# A nanobody against a Frigoribacterium CdiI immunity protein

How does one binder satisfy a surface that mixes carboxylates, aromatic rings and exposed loop backbone? Charges need counter-charges or water, rings favor nonpolar cover, and backbone needs well-aimed hydrogen bonds. This site on a CdiI immunity protein domain-containing protein from an unclassified Frigoribacterium presents all three.

Target sequence: MVRGFRGFPRRRDANVGEPRRSQAWRDLVDRVLVELNALDPYGLEPGAEDGAPWDEYELEAVPMVRELIVARGITGDRVDAIWTVWFGETLSGRTDPSRFEEFLARLNAMGPWPDERS

Starting nanobody, numbered sequentially along the chain: EVQLVESGGGVVQPGRSLRLSCAASGFTLRLYFMHWVRQAPGKGLEWIGNIVGRGFKNYNPSLKSLVTISRDDSTNTLYLQMNSLRAEDTAIYYCARSRRFNLPFDYWGKGTLVTVSS

This is the structural model for those sequences.
Amino acid sequence: MVRGFRGFPRRRDANVGEPRRSQAWRDLVDRVLVELNALDPYGLEPGAEDGAPWDEYELEAVPMVRELIVARGITGDRVDAIWTVWFGETLSGRTDPSRFEEFLARLNAMGPWPDERS
Amino acid sequence: EVQLVESGGGVVQPGRSLRLSCAASGFTLRLYFMHWVRQAPGKGLEWIGNIVGRGFKNYNPSLKSLVTISRDDSTNTLYLQMNSLRAEDTAIYYCARSRRFNLPFDYWGKGTLVTVSS
């Protein structure tokens, strides 16, 4: 309904190429969501009583998981490219440098990376 | 119940500025992507921009220099500031809510008419 409005940005759908719903894929998304919820750069308070739903950042988490699996890791530049699509700014620019680096390190420590099987 | 009520429309001379309001009830504005959309006579819907979280904004590139979206969280009210109005800005202006930037709008206001006329 709302997509395709004149002037509405046409962005690649975050669900384009969504992987099959393997448990390993779902677990990795949830682990990335834990890290994004801890960071919470927009103050949406995911999972809090008066906050956003637990999975509020899932649209960002899914492409990060795709990158982690395909590239066997993720760079800050790729995180920022993902973030900029929807928010018009980099995550690194919104986040304290040491917190951003810790976030990256936690994402990259989530291996070994699943294949479609688990 | 979720409600969105726009106000502040009316007849305004070219070159003037106008601020529209959208009073929201039944949910917390800060936790949703809030959009302004307009429909000129005989035209399709045109997306103006949105705001989310701690005040992060995206704009239709064609309108970016002419409009400002803001929000007052203490009154749960969304605003659209329009400057240097021209006849082509004559339209019904709507506010709308979505869970995510790229998801369909789940609630719309009834609209407020702005007529730019000598």

All structures and outcomes here are predictions from models, and none has been checked by experiment.

At the start, the binder's CDR1 and CDR2 meet the target loop around Y42 and L44. CDR3 reaches the target's helical E56 and E60 and its aromatic W86, while the framework lies against target F5 and R6. Each step makes substitutions in the template, meaning the best design so far, and is judged against it.

## CDR3 and the neighboring loops

Would G53→M, R100→M and F101→L make the binder better? Probably not; the variant looks worse, and the model cannot place it reliably. In the template, R100 forms salt bridges with target E56 and E60, F101 rests on target P9 and W86, and G53 just grazes target Y42 and L44. Methionine cannot replace arginine's charge, a plausible cost, although any of the substitutions could be responsible.

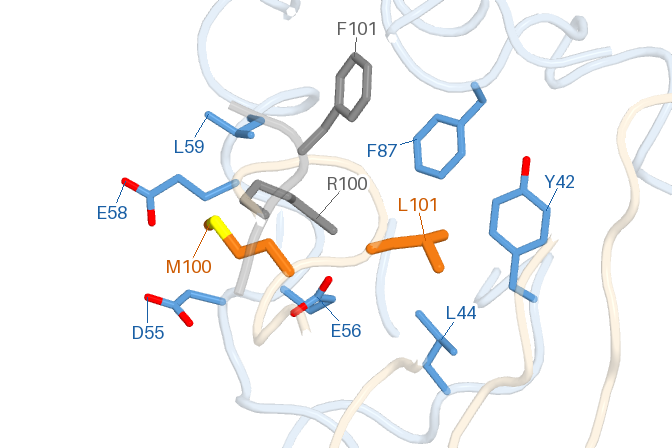
R100→M and F101→L are shown with target E56, L59 and F87, with old side chains gray, new ones orange and target residues blue. Each close-up shows one of several predicted models, with close polar atoms joined by dashes; the text follows the consensus of the predictions, so the two can differ.

Is the variant with L31→I, G53→V and N102→D a poorer binder than the template? Yes, it is predicted to be poorer, with no dependable binding geometry. Binder L31 normally lies against target L44 and G51, and N102 against target W86. Branching near the backbone may fit badly at 31 or 53, and aspartate may be costly to bury beside an indole ring.

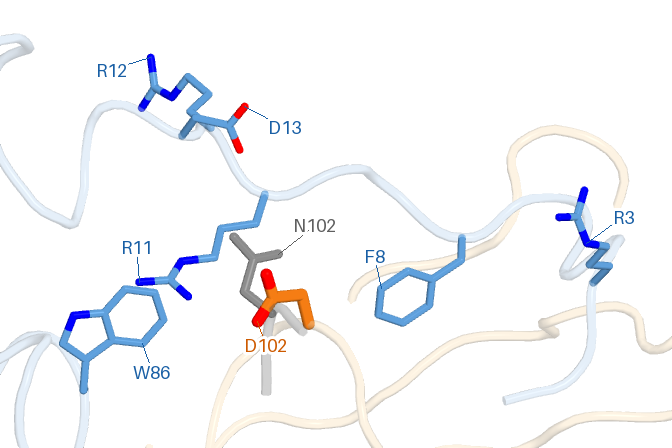
N102→D is shown with target R3, R11, R12 and W86.

Do G53→S, R54→K and L103→I give a better, worse or equivalent binder? A worse one is expected, and its placement is uncertain. Binder R54 bonds to target Y42 backbone to backbone, which lysine could also do, and L103 only brushes target V2. These contacts explain little, though even serine at 53 might restrict a turn that glycine allows.

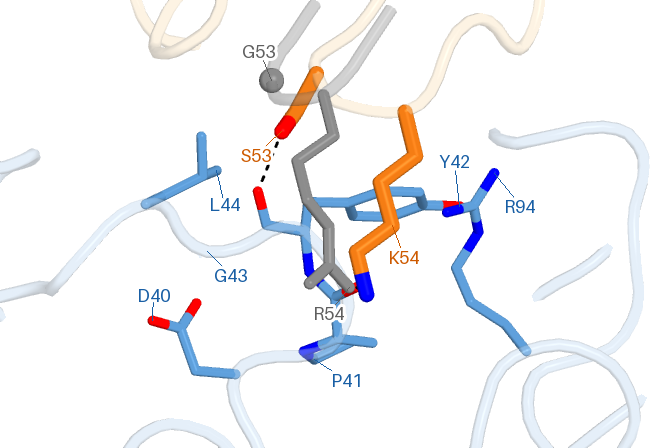
R54→K and G53→S are shown with target Y42, G43 and L44.

In which direction does R100→Y move binding? Downward, by prediction, leaving no convincing complex. Besides its salt bridges, the template's arginine donates a hydrogen bond to the backbone of target E56 and lies along target L59. Tyrosine offers bulk and a hydroxyl but no charge, so this lone substitution suggests that the acidic helix favors a cation.

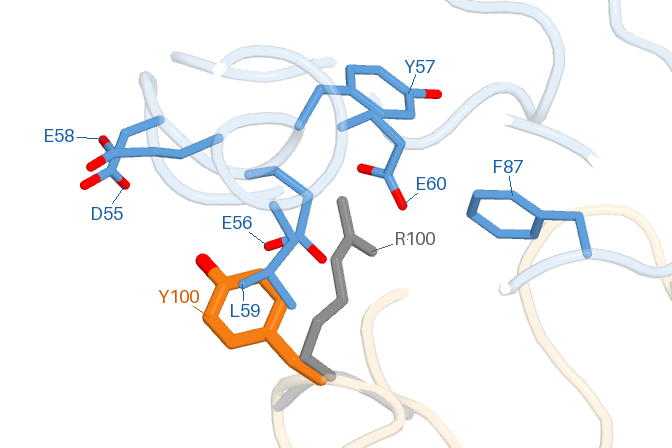
R100→Y is overlaid on the template's pose beside target E56, L59 and E60.

Would the binder bind better or worse after R54→I, R100→W and L103→E? Worse, the model suggests, and no clear pose emerges. Tryptophan again removes the charge facing target E56 and E60, and glutamate adds a negative charge to the same binder loop. Isoleucine might also disturb the backbone bond to target Y42. The starting design remains the template.

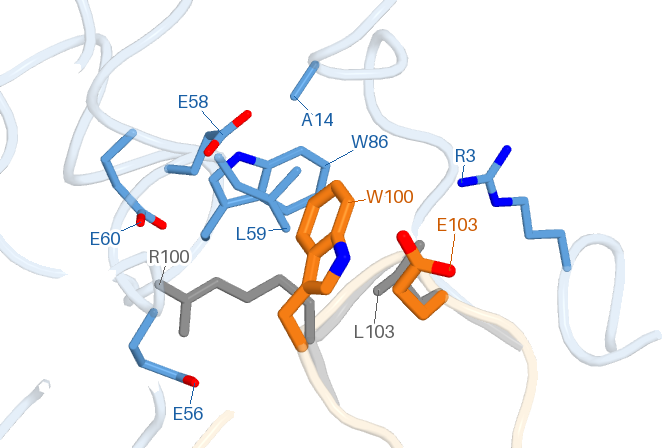
R100→W and L103→E are overlaid on the template's pose near target E56, E60 and W86.

## The edge of CDR2 and the surrounding contacts

Is N58→G bad news for binding? No, it is very good news: predicted binding is far better, and this variant becomes the template. Binder N58 only skims target W86, F87 and G88, and glycine makes no lasting contact at all. The gains appear in CDR3, where R99 adds a hydrogen bond to the backbone of target E56 and N102 settles against target V85. Removing a marginal side chain may let the loops seat more closely, whether by freeing space or by relaxing the backbone.

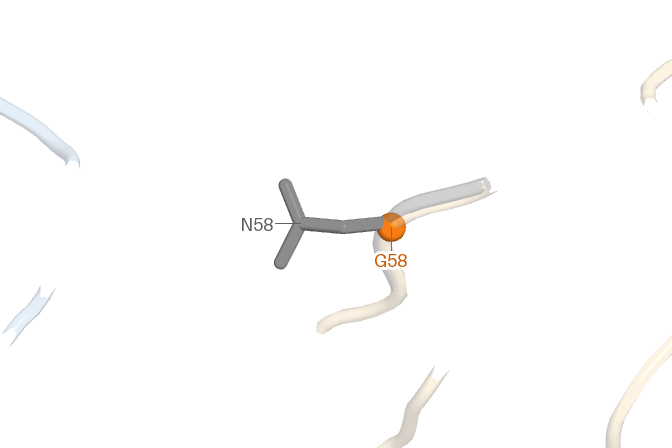
N58→G is shown with no target residue near enough to be drawn.

Would L31→T, G53→V and R99→H improve the new template? Probably not; the variant looks far worse and has no trustworthy pose. Binder R99 holds target E56 by both a salt bridge and a bond to its backbone, whereas histidine is shorter and mostly neutral. Threonine offers target L44 less nonpolar surface, and valine may crowd target Y42. Their shares of the loss cannot be separated.

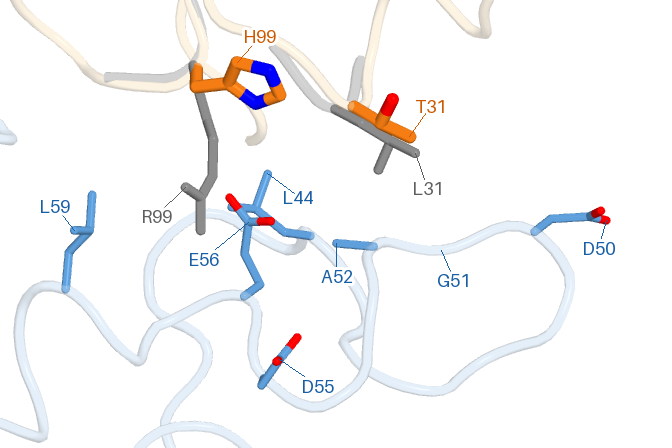
R99→H and L31→T are overlaid on the template's pose near target L44, G51 and E56.

Is the variant with L31→H, F56→L and F101→D a poorer binder? Yes, far poorer in the model, which finds no settled arrangement. All three original side chains make nonpolar contacts: L31 with target L44 and G51, F56 with target Y42 and R94, and F101 with target F87. Making two polar and shrinking the third plausibly weakens packing across the site.

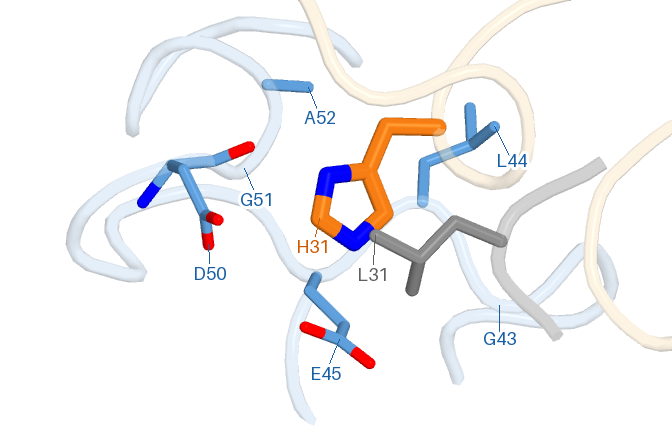
L31→H is shown with target L44, D50 and G51.

Does V52→F give a better, worse or equivalent binder? A far worse one is predicted. Binder V52 sits against target Y42, but phenylalanine meets target L44, G51 and A52 instead, and the binder shifts. Its R30 trades contacts with target G43 and E45 for a salt bridge to target D50. Binder L31 moves from target L44 to D50, while F56 picks up that leucine. The larger ring apparently cannot fit in this template without displacing its neighbors, and the new contacts do not compensate.

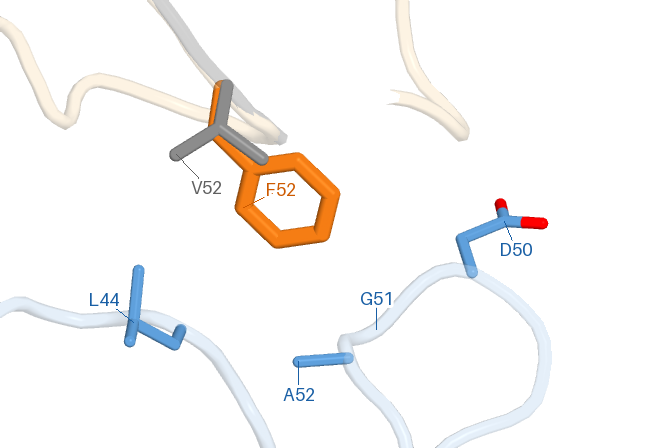
V52→F is shown with target L44, D50, G51 and A52.

## Around target W86, Y42 and E56

Which way does binding move with G53→T, N102→W and L103→W? Sharply downward, by prediction, with no reliable placement. In the template, N102 hydrogen-bonds to the backbone of target T84 and V85, and both N102 and L103 lean on target W86. Adjacent tryptophans may be too bulky for this close fit, although threonine at 53 could contribute too.

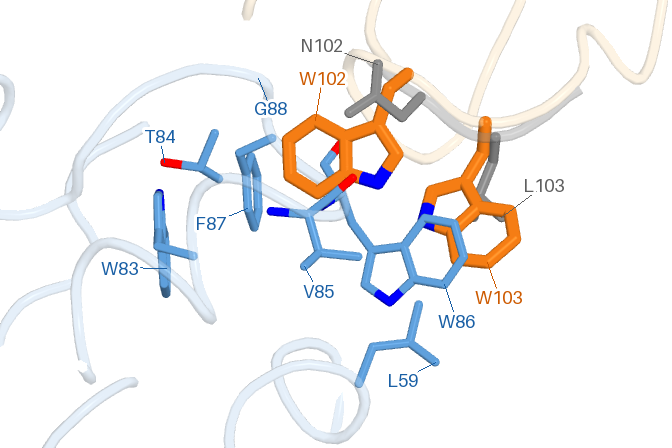
N102→W and L103→W are overlaid on the template's pose beside target T84, V85 and W86.

Would binding be better or worse after G53→L, F56→I and R99→H? Much worse, according to the model, which leaves the pose unresolved. Leucine adds bulk near target Y42, isoleucine removes a ring lying against it, and histidine probably gives up the salt bridge to target E56. As before, R99→H has company, so its own cost is unknown.

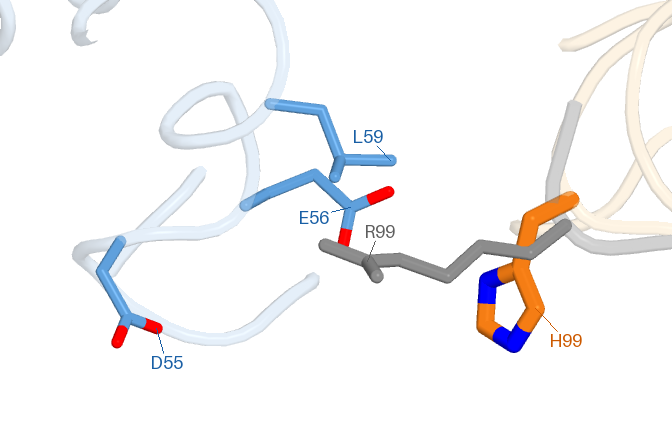
R99→H is overlaid on the template's pose beside target D55, E56 and L59.

Is F56→L alone bad news for binding? Yes, it is predicted to be very bad news, and the binder has no well-defined position. The template's phenylalanine lies against target Y42 and R94, and a flat ring suits both aromatic and arginine neighbors. Leucine stays nonpolar but apparently covers too little in this version of the loop.

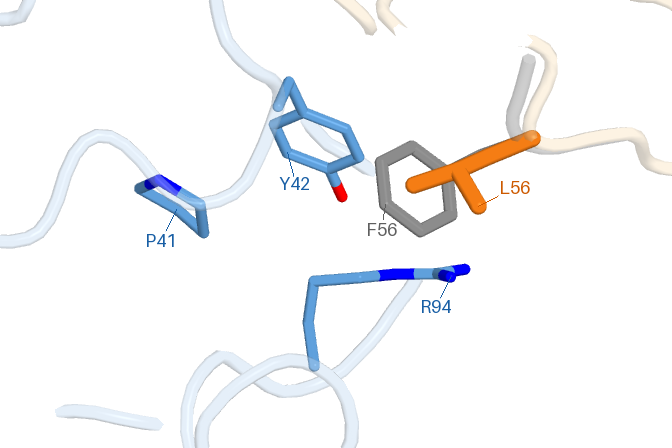
F56→L is overlaid on the template's pose beside target P41, Y42 and R94.

Would G53→A, R99→Y and L103→Y make the binder better? Probably not; it looks far worse, with no credible pose. Tyrosine at 99 cannot keep the salt bridge to target E56, and at 103 it puts a larger ring where leucine meets target W86. Even alanine might hinder the turn at 53, but this step cannot establish that.

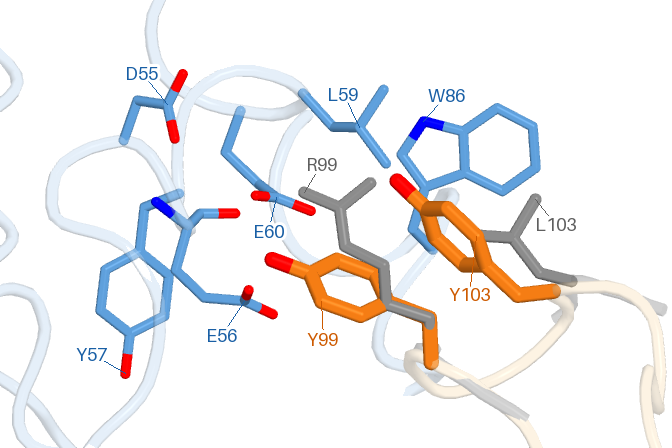
R99→Y and L103→Y are overlaid on the template's pose near target E56, L59 and W86.

Is the R54→G variant a poorer binder than the template? Yes, it is expected to be far poorer, and its placement is doubtful. In this template R54 supplements its backbone bond to target Y42 by bonding to the backbone of target D40 and P41 and lying across Y42 and G43. Glycine removes those side-chain contacts and may also loosen the loop.

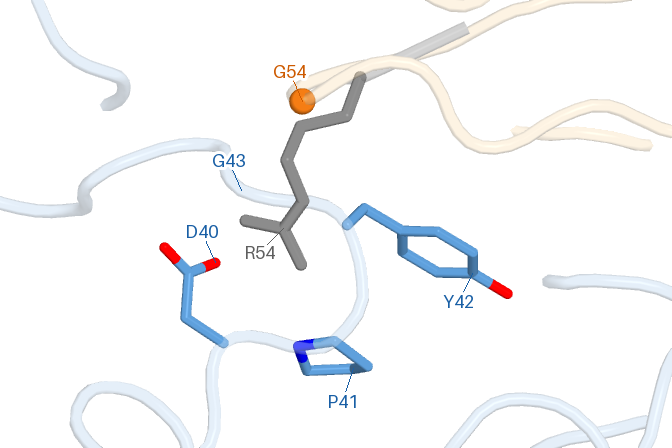
R54→G is shown with target D40, P41, Y42 and G43.

Does R100→S give a better, worse or equivalent binder? A far worse one, by prediction, without a clear binding mode. Binder R100 now combines its salt bridges to target E56 and E60 with packing against target L59, W86 and F87. Small serine loses here as large tyrosine does earlier, which suggests a need for charge and reach together.

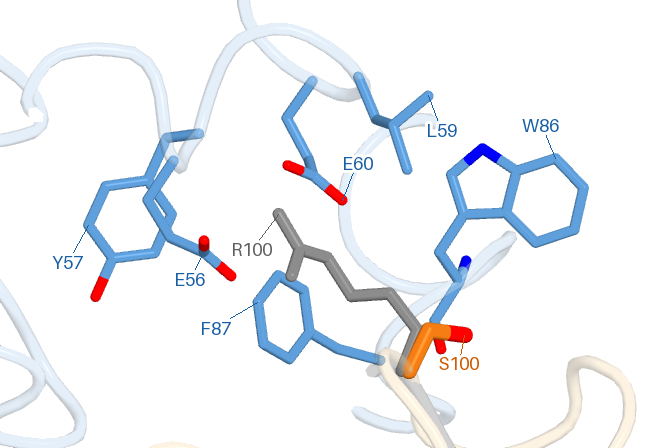
R100→S is overlaid on the template's pose near target E56, E60, W86 and F87.

In which direction does R54→Y move binding? Steeply downward in the model, which cannot settle on a complex. Tyrosine is large, but its rigid ring probably cannot reproduce arginine's hydrogen bonds to the backbone of target D40 and P41. The template still carries only N58→G.

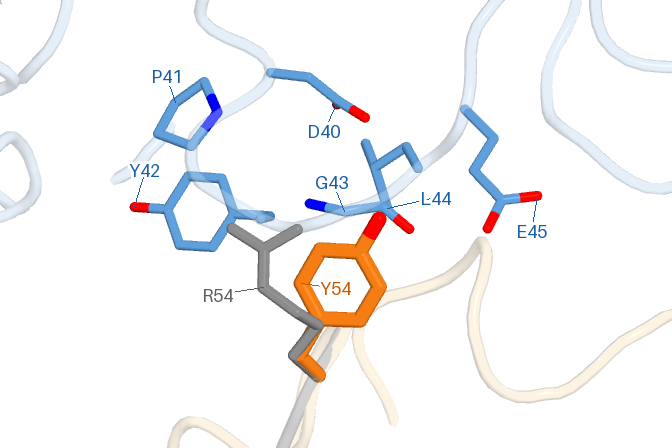
R54→Y is overlaid on the template's pose beside target D40, P41 and Y42.

Would the binder bind better or worse after V52→F, R54→G and F56→L together? Better, the model predicts, and all three are kept, although each alone makes the same template far worse. Binder F52 now retains valine's contact with target Y42 and adds target L44 and F87. G54 loses the arginine contacts but keeps the backbone bond to target Y42, while L56 stays on that tyrosine and exchanges target R94 for E89.

Nearby, the backbone of binder G55 gains a hydrogen bond to target R94 and F101 reaches target G88, although N102 loses its bonds to target T84 and W86. A reasonable inference is that smaller residues at 54 and 56 let the loop accommodate the ring at 52, which in turn replaces their lost packing.

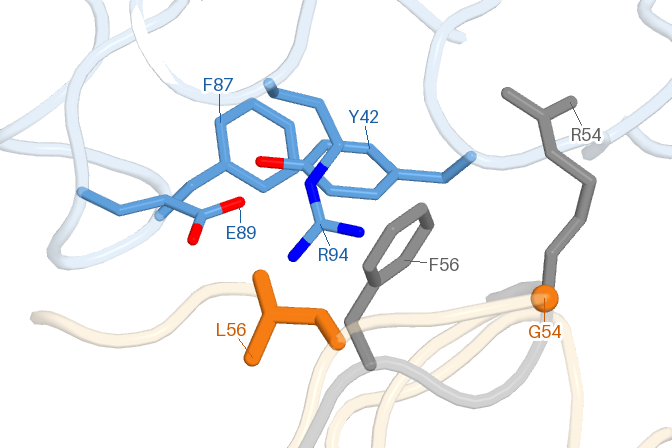
F56→L and R54→G are shown with target Y42, F87, E89 and R94.

## The whole interface

The best design carries V52→F, R54→G, F56→L and N58→G, all in CDR2. It is predicted to bind far better than the start, with a confidently modelled interface.

Final sequence: EVQLVESGGGVVQPGRSLRLSCAASGFTLRLYFMHWVRQAPGKGLEWIGNIFGGGLKGYNPSLKSLVTISRDDSTNTLYLQMNSLRAEDTAIYYCARSRRFNLPFDYWGKGTLVTVSS

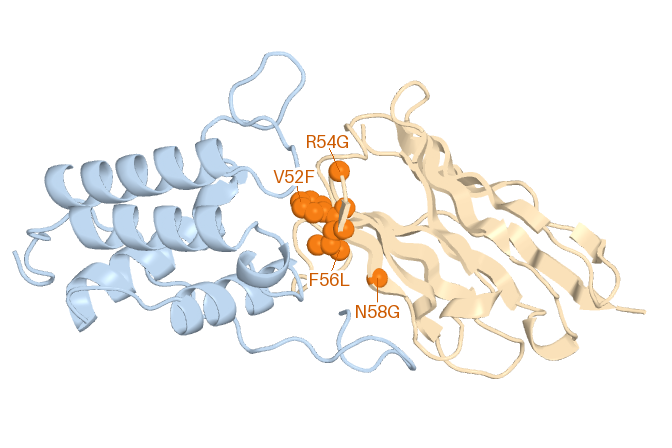
The final complex is shown with the target pale blue, the binder pale orange and side chains that differ from the start as orange spheres.

Against the acidic helix, the predictions favor long cationic side chains: binder R100 facing target E56 and E60 and, on less direct evidence, R99 facing E56. Around target W86 and F87, the favored design has aromatic F33 and F101, compact polar N102 and aliphatic L103. Binder R30 and L31 hold the target loop around G43 and L44. Framework V37, L45, W47 and W108 join F105 around target F5, and binder E46 pairs with target R6, though no step tests this last patch.

Around target Y42, the predictions favor a matched set: aromatic F52 with glycine at 54 and leucine at 56, in a loop that also has glycine at 58. They argue against making any of the first three substitutions alone, or putting a neutral residue at 100. Glycine is also the safest choice at 53, since every variant replacing it fares worse, though always alongside other substitutions.